Designing a minibinder against an alanine racemase N-terminal domain

The surface this binder covers is largely hydrophobic. It takes in the target's opening loop, the short strand and helix that follow, and a second strand and isoleucine-rich loop near the end of the chain. The target is an alanine racemase N-terminal domain-containing protein from a marine sediment metagenome, and the binder is 87 residues long.

Target sequence: MIDGGINILGDSRIENLKGLKKAELKAETMLIRIPMLSEVDKVLDWADISLNSEISVIKSLSQEALKKKIVHRIILMIDLGDLREGIMPDDVLHMVGEVGKLPGVKLIGIGANFCCISGVMPTRKNLTKLVELTEEIENMFHLNLEVISGGQYQCIEISRRQPYS

Starting binder: GFKPYVFTEKEAEALRKSAIEILKKIAPFLQSQEPLLKAAVEKAKSDEERIDILIIYAGPPPNPLDKKDGTADPVLIFQNDPEKLLQ

Modelled complex:
Amino acid sequence: MIDGGINILGDSRIENLKGLKKAELKAETMLIRIPMLSEVDKVLDWADISLNSEISVIKSLSQEALKKKIVHRIILMIDLGDLREGIMPDDVLHMVGEVGKLPGVKLIGIGANFCCISGVMPTRKNLTKLVELTEEIENMFHLNLEVISGGQYQCIEISRRQPYS
Amino acid sequence: GFKPYVFTEKEAEALRKSAIEILKKIAPFLQSQEPLLKAAVEKAKSDEERIDILIIYAGPPPNPLDKKDGTADPVLIFQNDPEKLLQ
Repeated sequence: MIDGGINILGDSRIENLKGLKKAELKAETMLIRIPMLSEVDKVLDWADISLNSEISVIKSLSQEALKKKIVHRIILMIDLGDLREGIMPDDVLHMVGEVGKLPGVKLIGIGANFCCISGVMPTRKNLTKLVELTEEIENMFHLNLEVISGGQYQCIEISRRQPYS
Repeated sequence: GFKPYVFTEKEAEALRKSAIEILKKIAPFLQSQEPLLKAAVEKAKSDEERIDILIIYAGPPPNPLDKKDGTADPVLIFQNDPEKLLQ
């Protein structure tokens, strides 16, 4: 069920998020990669949400968000076998514990294969692991995570042409 | 258990139209950031062709960001890949 039109616009380049914000669209912006430490100030300026897996970056987001008197929302990315930027499953609970101590940031969920446009398809096993981790996090830390993204994607053909021509 | 959200045909059609309207709104910004896109759009012979070029450059359709309450936020993820324009 959709709450309206497209609610979130994602981009891997902060300058593009800046351009989207300046277009005054009603959607929120999301940085769809792990930020670099050097980018934290710009992330807080132009992204409503960021994907994260590095505690040093999250700590920097926390400190800078406090200075700006904002709360920055984050999604922790889990590596379920796509080999790149995610937190290994065995490290997730520790990471959540560390994040929970940080003011200025809010953990809104976890995800895997969030940018499946790179060709990584979710498996039933990976989705099951993600759900189990989410439940474990919620039970251990007394959280209610709003977002669970297993990378299951419906391909909506935006280039598909209706018979107008 | 948890079940990933799947857009209905009606929802998918509405999201496609919404994505196209967003692309039209941000087209000048996208062209200002990528000269290959600007050149391709300027050579287009119809509005239909211009929209197709924007889609090829900007990237794939909206994906759900699943929420635990059984709803989803549609996310339009921009790829912005100039190499797609060279094909």

All structures and binding outcomes here are computed, not measured. Each round makes one mutation in the binder and compares it with the reference, the best design so far.

Round 1. Problem: Binder Q33, in helix 1, only grazes target E15 and N16. How does Q33→G compare with the reference in predicted affinity? Solution: It falls far short. G33 grazes target R13, the binder shifts, and binder R16 loses target I158. Glycine probably loosens a helix that carries many contacts.

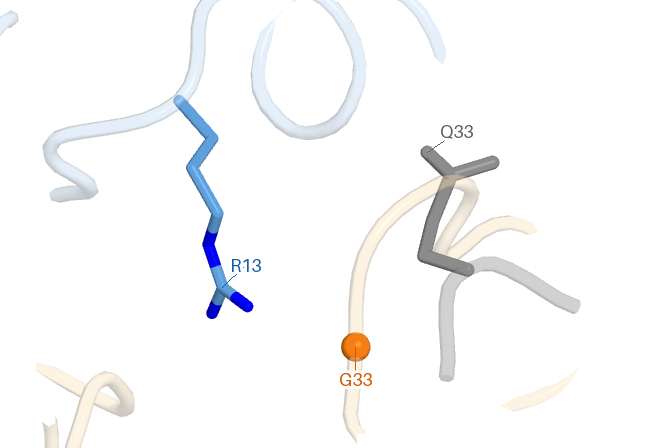
Q33→G near target R13, with the old binder laid onto the new pose; the old side chain is gray, the new residue orange and the target's residues blue. Throughout, dashed lines are the polar contacts of just the one model drawn; the text counts only contacts that most of the models share.

Round 2. Problem: Binder L15, in helix 1, rests against target I2, I6 and I156. Would L15→Y be preferred for engaging the target? Solution: No, the reference is predicted to bind better. Y15 keeps only target I6. A broad ring with a polar tip may fit poorly among these branched hydrocarbon side chains.

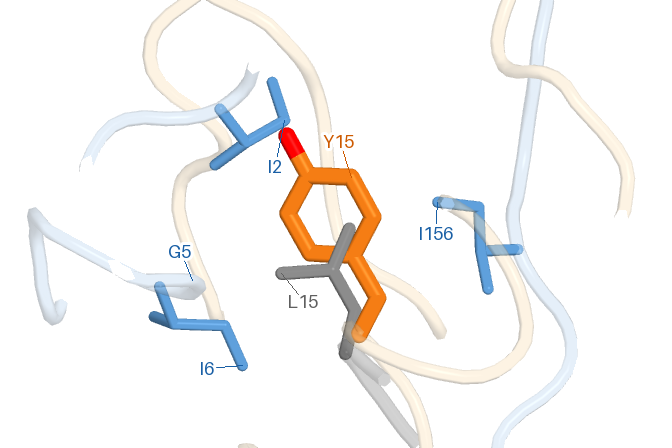
L15→Y with target I2, G5, I6 and I156.

Round 3. Problem: Binder Y5, in the opening loop, lies against target M1. Should Y5→M bind worse than the reference? Solution: Yes, it is predicted to be worse. M5 finds no lasting partner, and nearby binder F7 loses its hold on target Q154. The rigid ring may steady this loop better than flexible methionine.

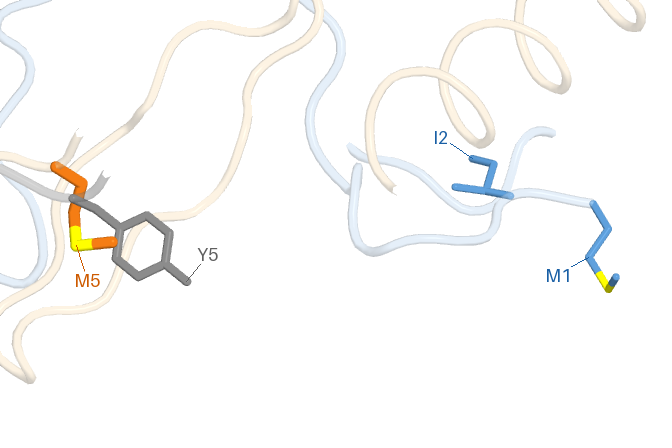
Y5→M with target M1 and I2.

Round 4. Problem: Binder E48, in helix 3, has no lasting contact with the target. Is E48→K predicted to be the better binder? Solution: No, the two are comparable, and the reference stays. K48 also makes no lasting contact, though some packing changes elsewhere. Both residues suit a helix, and charge seems to matter little here.

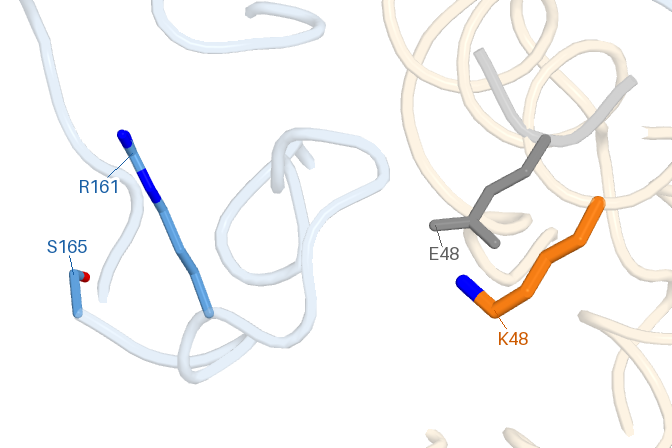
E48→K with target R161 and S165.

Round 5. Problem: Binder L15 sits among target I2, I6 and I156. How does L15→F compare in expected affinity? Solution: It falls short of the reference. F15 keeps target I6 and reaches I158, but leaves I2 and I156. Phenylalanine lacks tyrosine's hydroxyl, so the bulk or shape of the ring is the likelier difficulty in both variants.

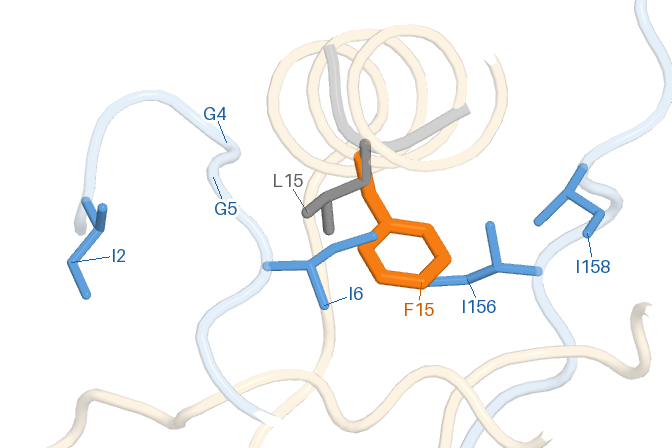
L15→F with target I2, G4, G5, I6, I156 and I158.

Round 6. Problem: Binder I22, in helix 1, covers target I6 and L9. Would I22→L be preferred over the reference? Solution: No, its modelled binding is weaker. L22 keeps target L9 but trades I6 for L25. Moving the branch point outward apparently spoils the fit, even with size and hydrophobicity unchanged.

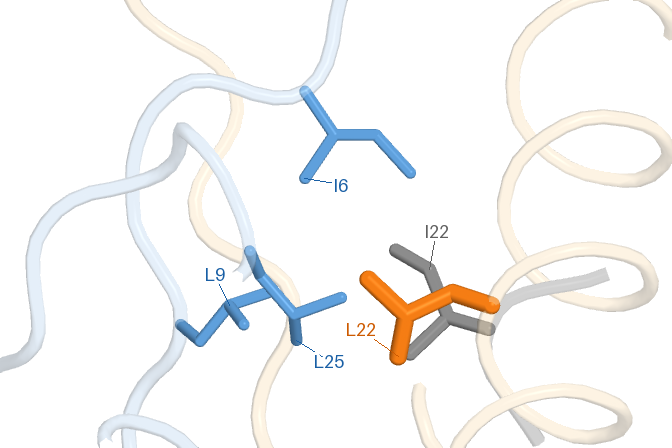
I22→L with target I6, L9 and L25.

Round 7. Problem: Binder N80, in the loop after strand 2, hydrogen-bonds to target D11. Should N80→K bind worse? Solution: Yes, far worse in the prediction. K80 forms a salt bridge with target D11, but the binder shifts and its F7 loses target Q154 and I156. The longer side chain may pair up only at the expense of the overall fit.

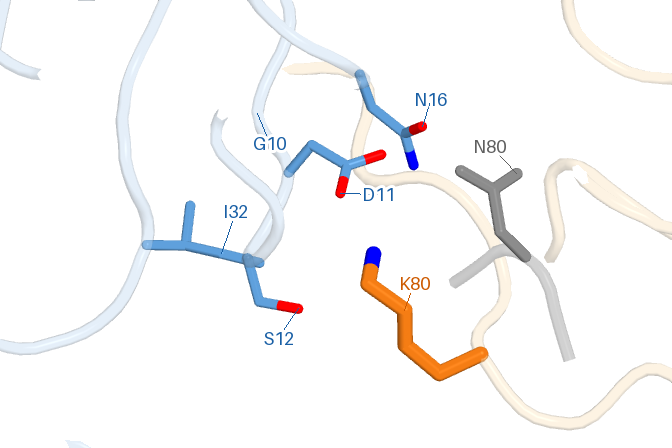
N80→K with target G10, D11, S12, N16 and I32.

Round 8. Problem: Binder F7, in the opening loop, touches target I2, Q154 and I156, with a backbone hydrogen bond to Q154. Is F7→D predicted to bind better? Solution: No, far worse. D7 holds none of these contacts, and the binder moves. A small, charged side chain is probably a poor replacement for a ring that covers two isoleucines.

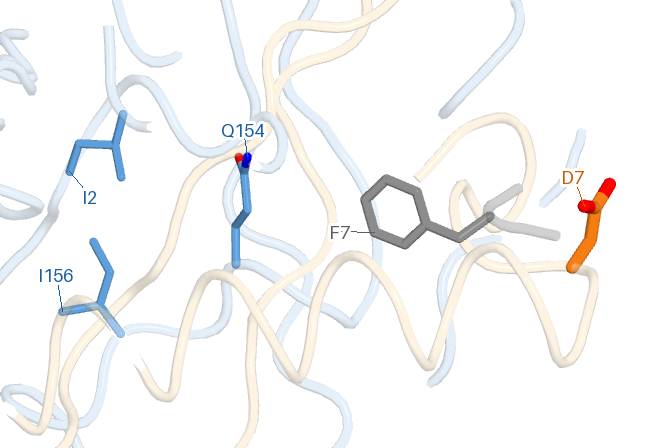
F7→D with target I2, Q154 and I156.

Round 9. Problem: Binder F78, just past strand 2, presses against target L9 and L20 and pairs its backbone with target G10. How does F78→Y compare in predicted affinity? Solution: It falls well short. Y78 keeps all these contacts, so they do not explain the drop. The added hydroxyl may be hard to accommodate beside the leucines.

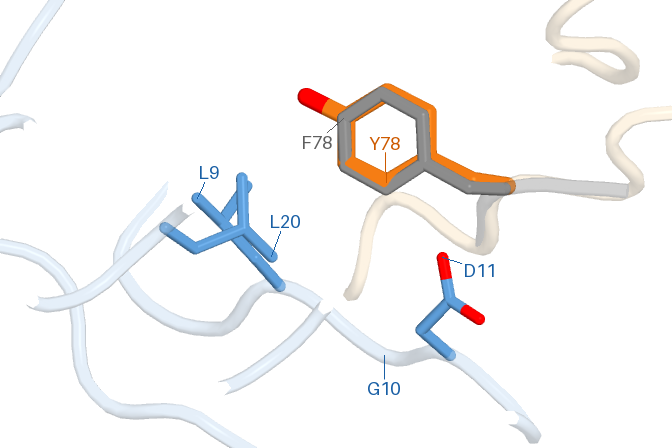
F78→Y with target L9, G10, D11 and L20.

Round 10. Problem: Binder N80 makes a hydrogen bond with target D11. Would N80→S be preferred? Solution: No, the reference is expected to bind much better. S80 gives up target D11 for a backbone hydrogen bond to target R13. Taken with the lysine result, this suggests that asparagine's particular length and geometry matter.

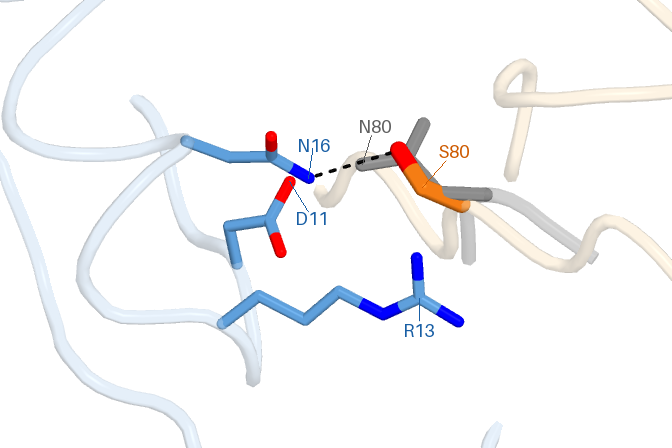
N80→S with target D11, R13 and N16.

Round 11. Problem: Binder P62, in strand 1, touches target I6. Should P62→I bind worse than the reference? Solution: No, it is predicted to bind better, and it becomes the reference. I62 keeps target I6, adds I156 and I158, and forms a backbone hydrogen bond with I156. Isoleucine supplies the backbone NH that proline lacks, along with a branched side chain, and both probably help it join this loop.

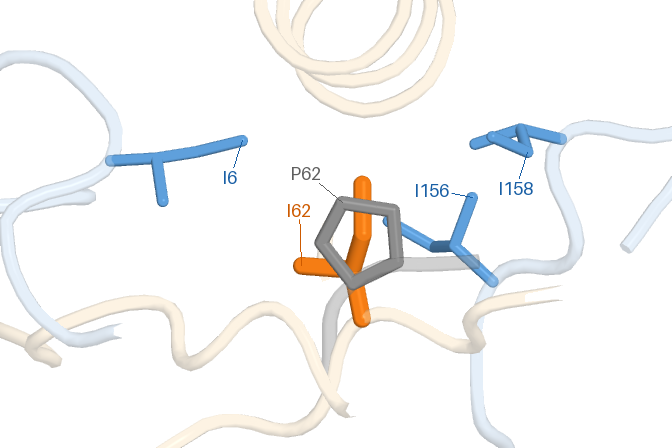
P62→I with target I6, I156 and I158.

Round 12. Problem: In the new reference, binder A19 in helix 1 touches target I158. Is A19→P predicted to be the better binder? Solution: No, it is far worse. The variant cannot be placed reliably on the target, so its contacts are unknown. Proline interrupts helical hydrogen bonding and probably distorts helix 1.

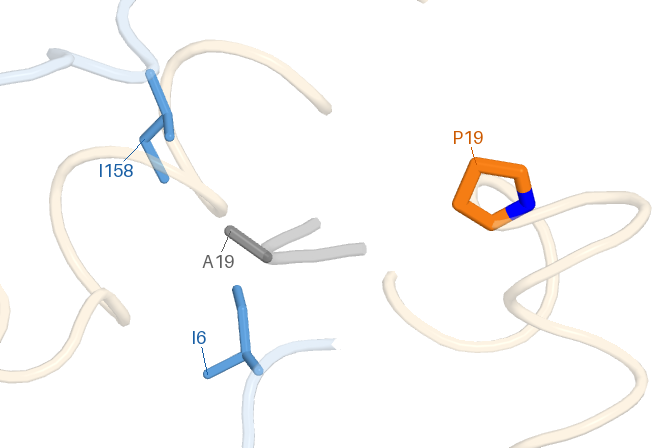
A19→P near target I6 and I158, with the variant laid onto the earlier design's pose.

Round 13. Problem: Binder A72, in strand 2, just brushes target M1 and I2. How does A72→L compare in computed affinity? Solution: It falls short. L72 only brushes target Q152, while binder Y5 loses its hydrogen bond to target M1 and binder F7 loses target I2. The extra bulk may displace the target's first residues.

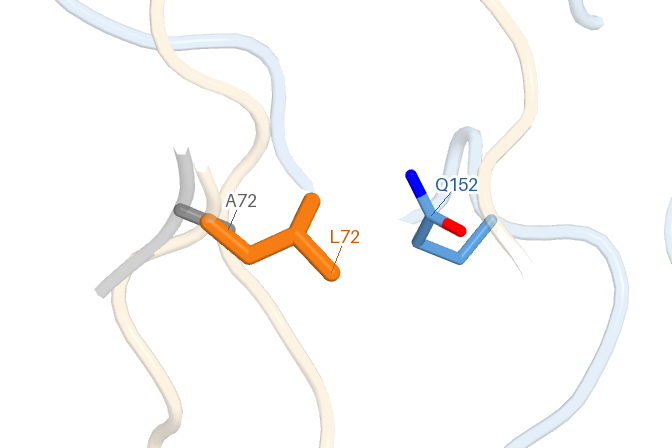
A72→L with target Q152.

Round 14. Problem: Binder P64, in strand 1, makes slight contact with target I148. Would P64→L be preferred? Solution: No, the prediction favors the reference. L64 gains packing and a backbone hydrogen bond with target Q152, but binder F2 loses target T134, E146 and V147. This proline may hold the strand in a useful shape.

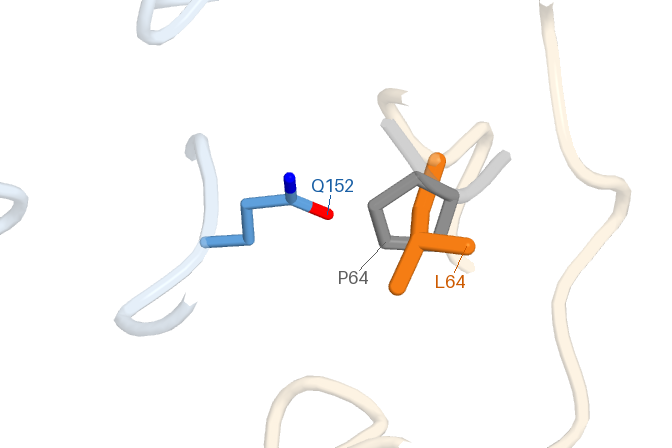
P64→L with target Q152.

Round 15. Problem: Binder I26, in helix 1, leans on target L20. Should I26→Y bind worse? Solution: No, it is predicted to bind about the same, and is not kept. Y26 retains target L20, adds G19 and hydrogen-bonds to the backbone of N16. There seems to be room for a ring, though contacts lost at target M1 and I2 may offset the gain.

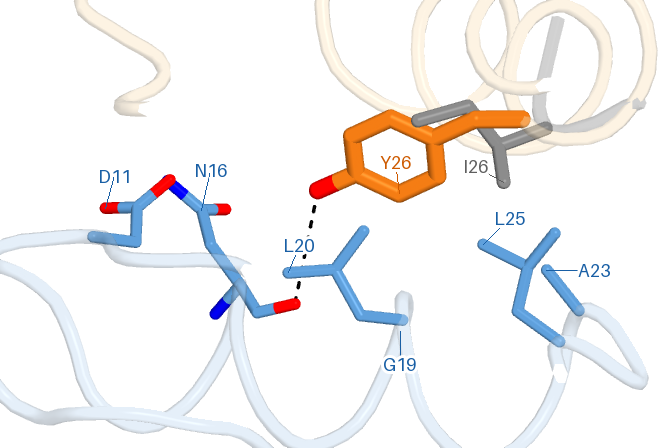
I26→Y with target D11, N16, G19, L20, A23 and L25.

Round 16. Problem: Binder E48, in helix 3, now grazes target R160. Is E48→G predicted to bind better? Solution: No, far worse, and no reliable placement emerges. Since lysine was tolerated here, a weakened helix is a likelier cause than the loss of negative charge.

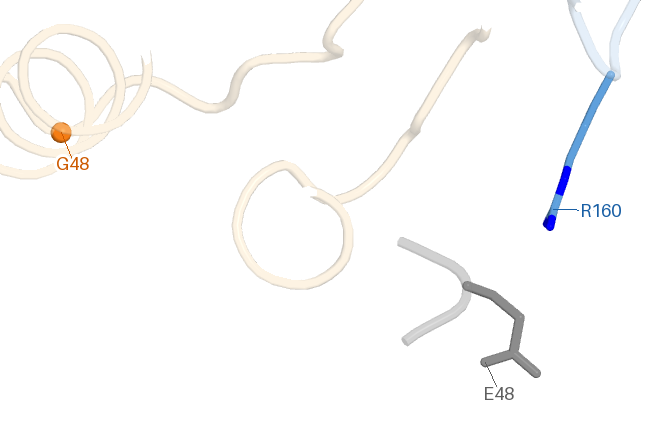
E48→G near target R160, with the variant laid onto the earlier design's pose.

Round 17. Problem: Binder P4, in the opening loop, meets target L127. How does P4→A compare in predicted affinity? Solution: It matches the reference closely and is not carried forward. A4 touches target Q152 instead, which suggests that this loop can swap one small contact for another at little cost.

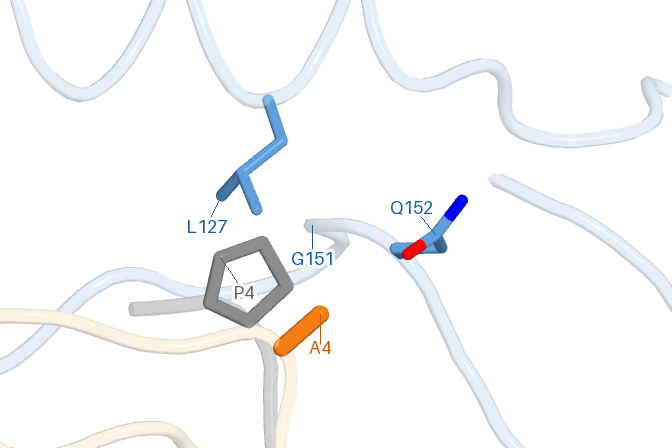
P4→A with target L127, G151 and Q152.

Round 18. Problem: Binder P61, in strand 1, rests on target C116. Would P61→T be preferred? Solution: Yes, it is predicted to bind better, and it becomes the reference. T61 keeps target C116 and adds E157. Neighboring binder P60 gains a backbone hydrogen bond with target I158, which binder I20 now also touches. Threonine favors extended backbones and probably lets the pairing run further along the target loop.

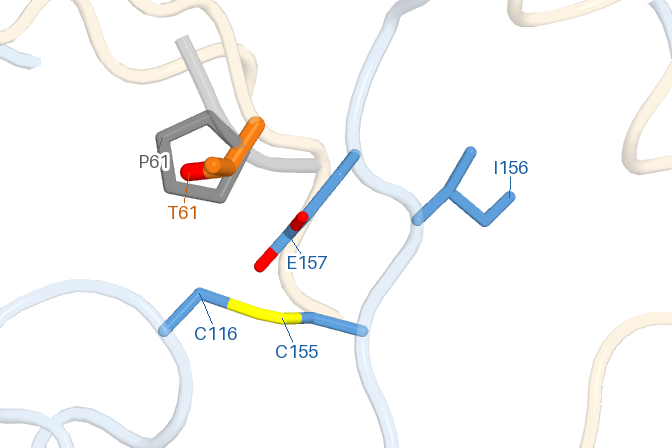
P61→T with target C116, C155, I156 and E157.

The best design overall carries P61→T/P62→I. It is predicted to bind far better than the starting binder, with a confidently modelled interface.

Final binder: GFKPYVFTEKEAEALRKSAIEILKKIAPFLQSQEPLLKAAVEKAKSDEERIDILIIYAGPTINPLDKKDGTADPVLIFQNDPEKLLQ

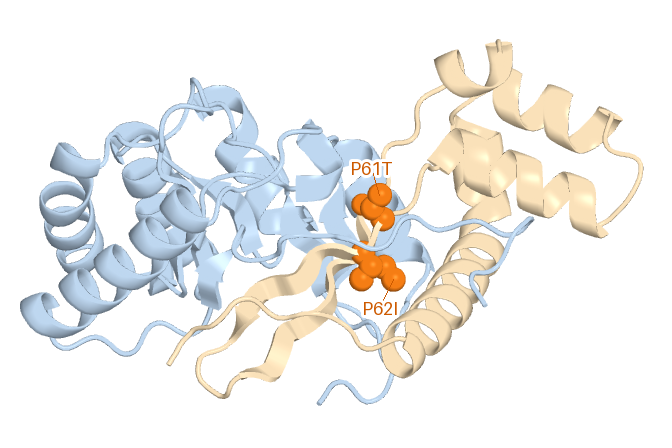
The whole final complex, with the target pale blue, the binder pale orange and the side chains that differ from the start as orange spheres.

The predictions favor a binder that pairs its backbone with the target in three places. Binder L76 and F78 bond to target I8 and G10, binder D66 to target I148, and binder P60 and I62 to target I158 and I156. Both gains come at this last site, from the branched, strand-friendly residues T61 and I62.

Around these bonds, the predictions favor closely fitted hydrophobic side chains. Target I2, I6, I156 and I158 are covered by a group that includes binder F7, L15, A19, I22 and I62, while target L9 and L20 take binder F78. Leucine is preferred to an aromatic ring at binder position 15, isoleucine to leucine at 22, and phenylalanine to tyrosine at 78. Target D11 is best served by asparagine at binder position 80, of the residues tried. The binder's opening loop favors tyrosine at 5, whereas positions 4, 26 and 48 each tolerate a substitution.

The predictions argue against glycine or proline at the helical positions tested, aspartate in place of binder F7, and leucine at binder positions 64 and 72. They also caution against judging a mutation by one new salt bridge or hydrogen bond, since that gain can come with a poorer fit elsewhere.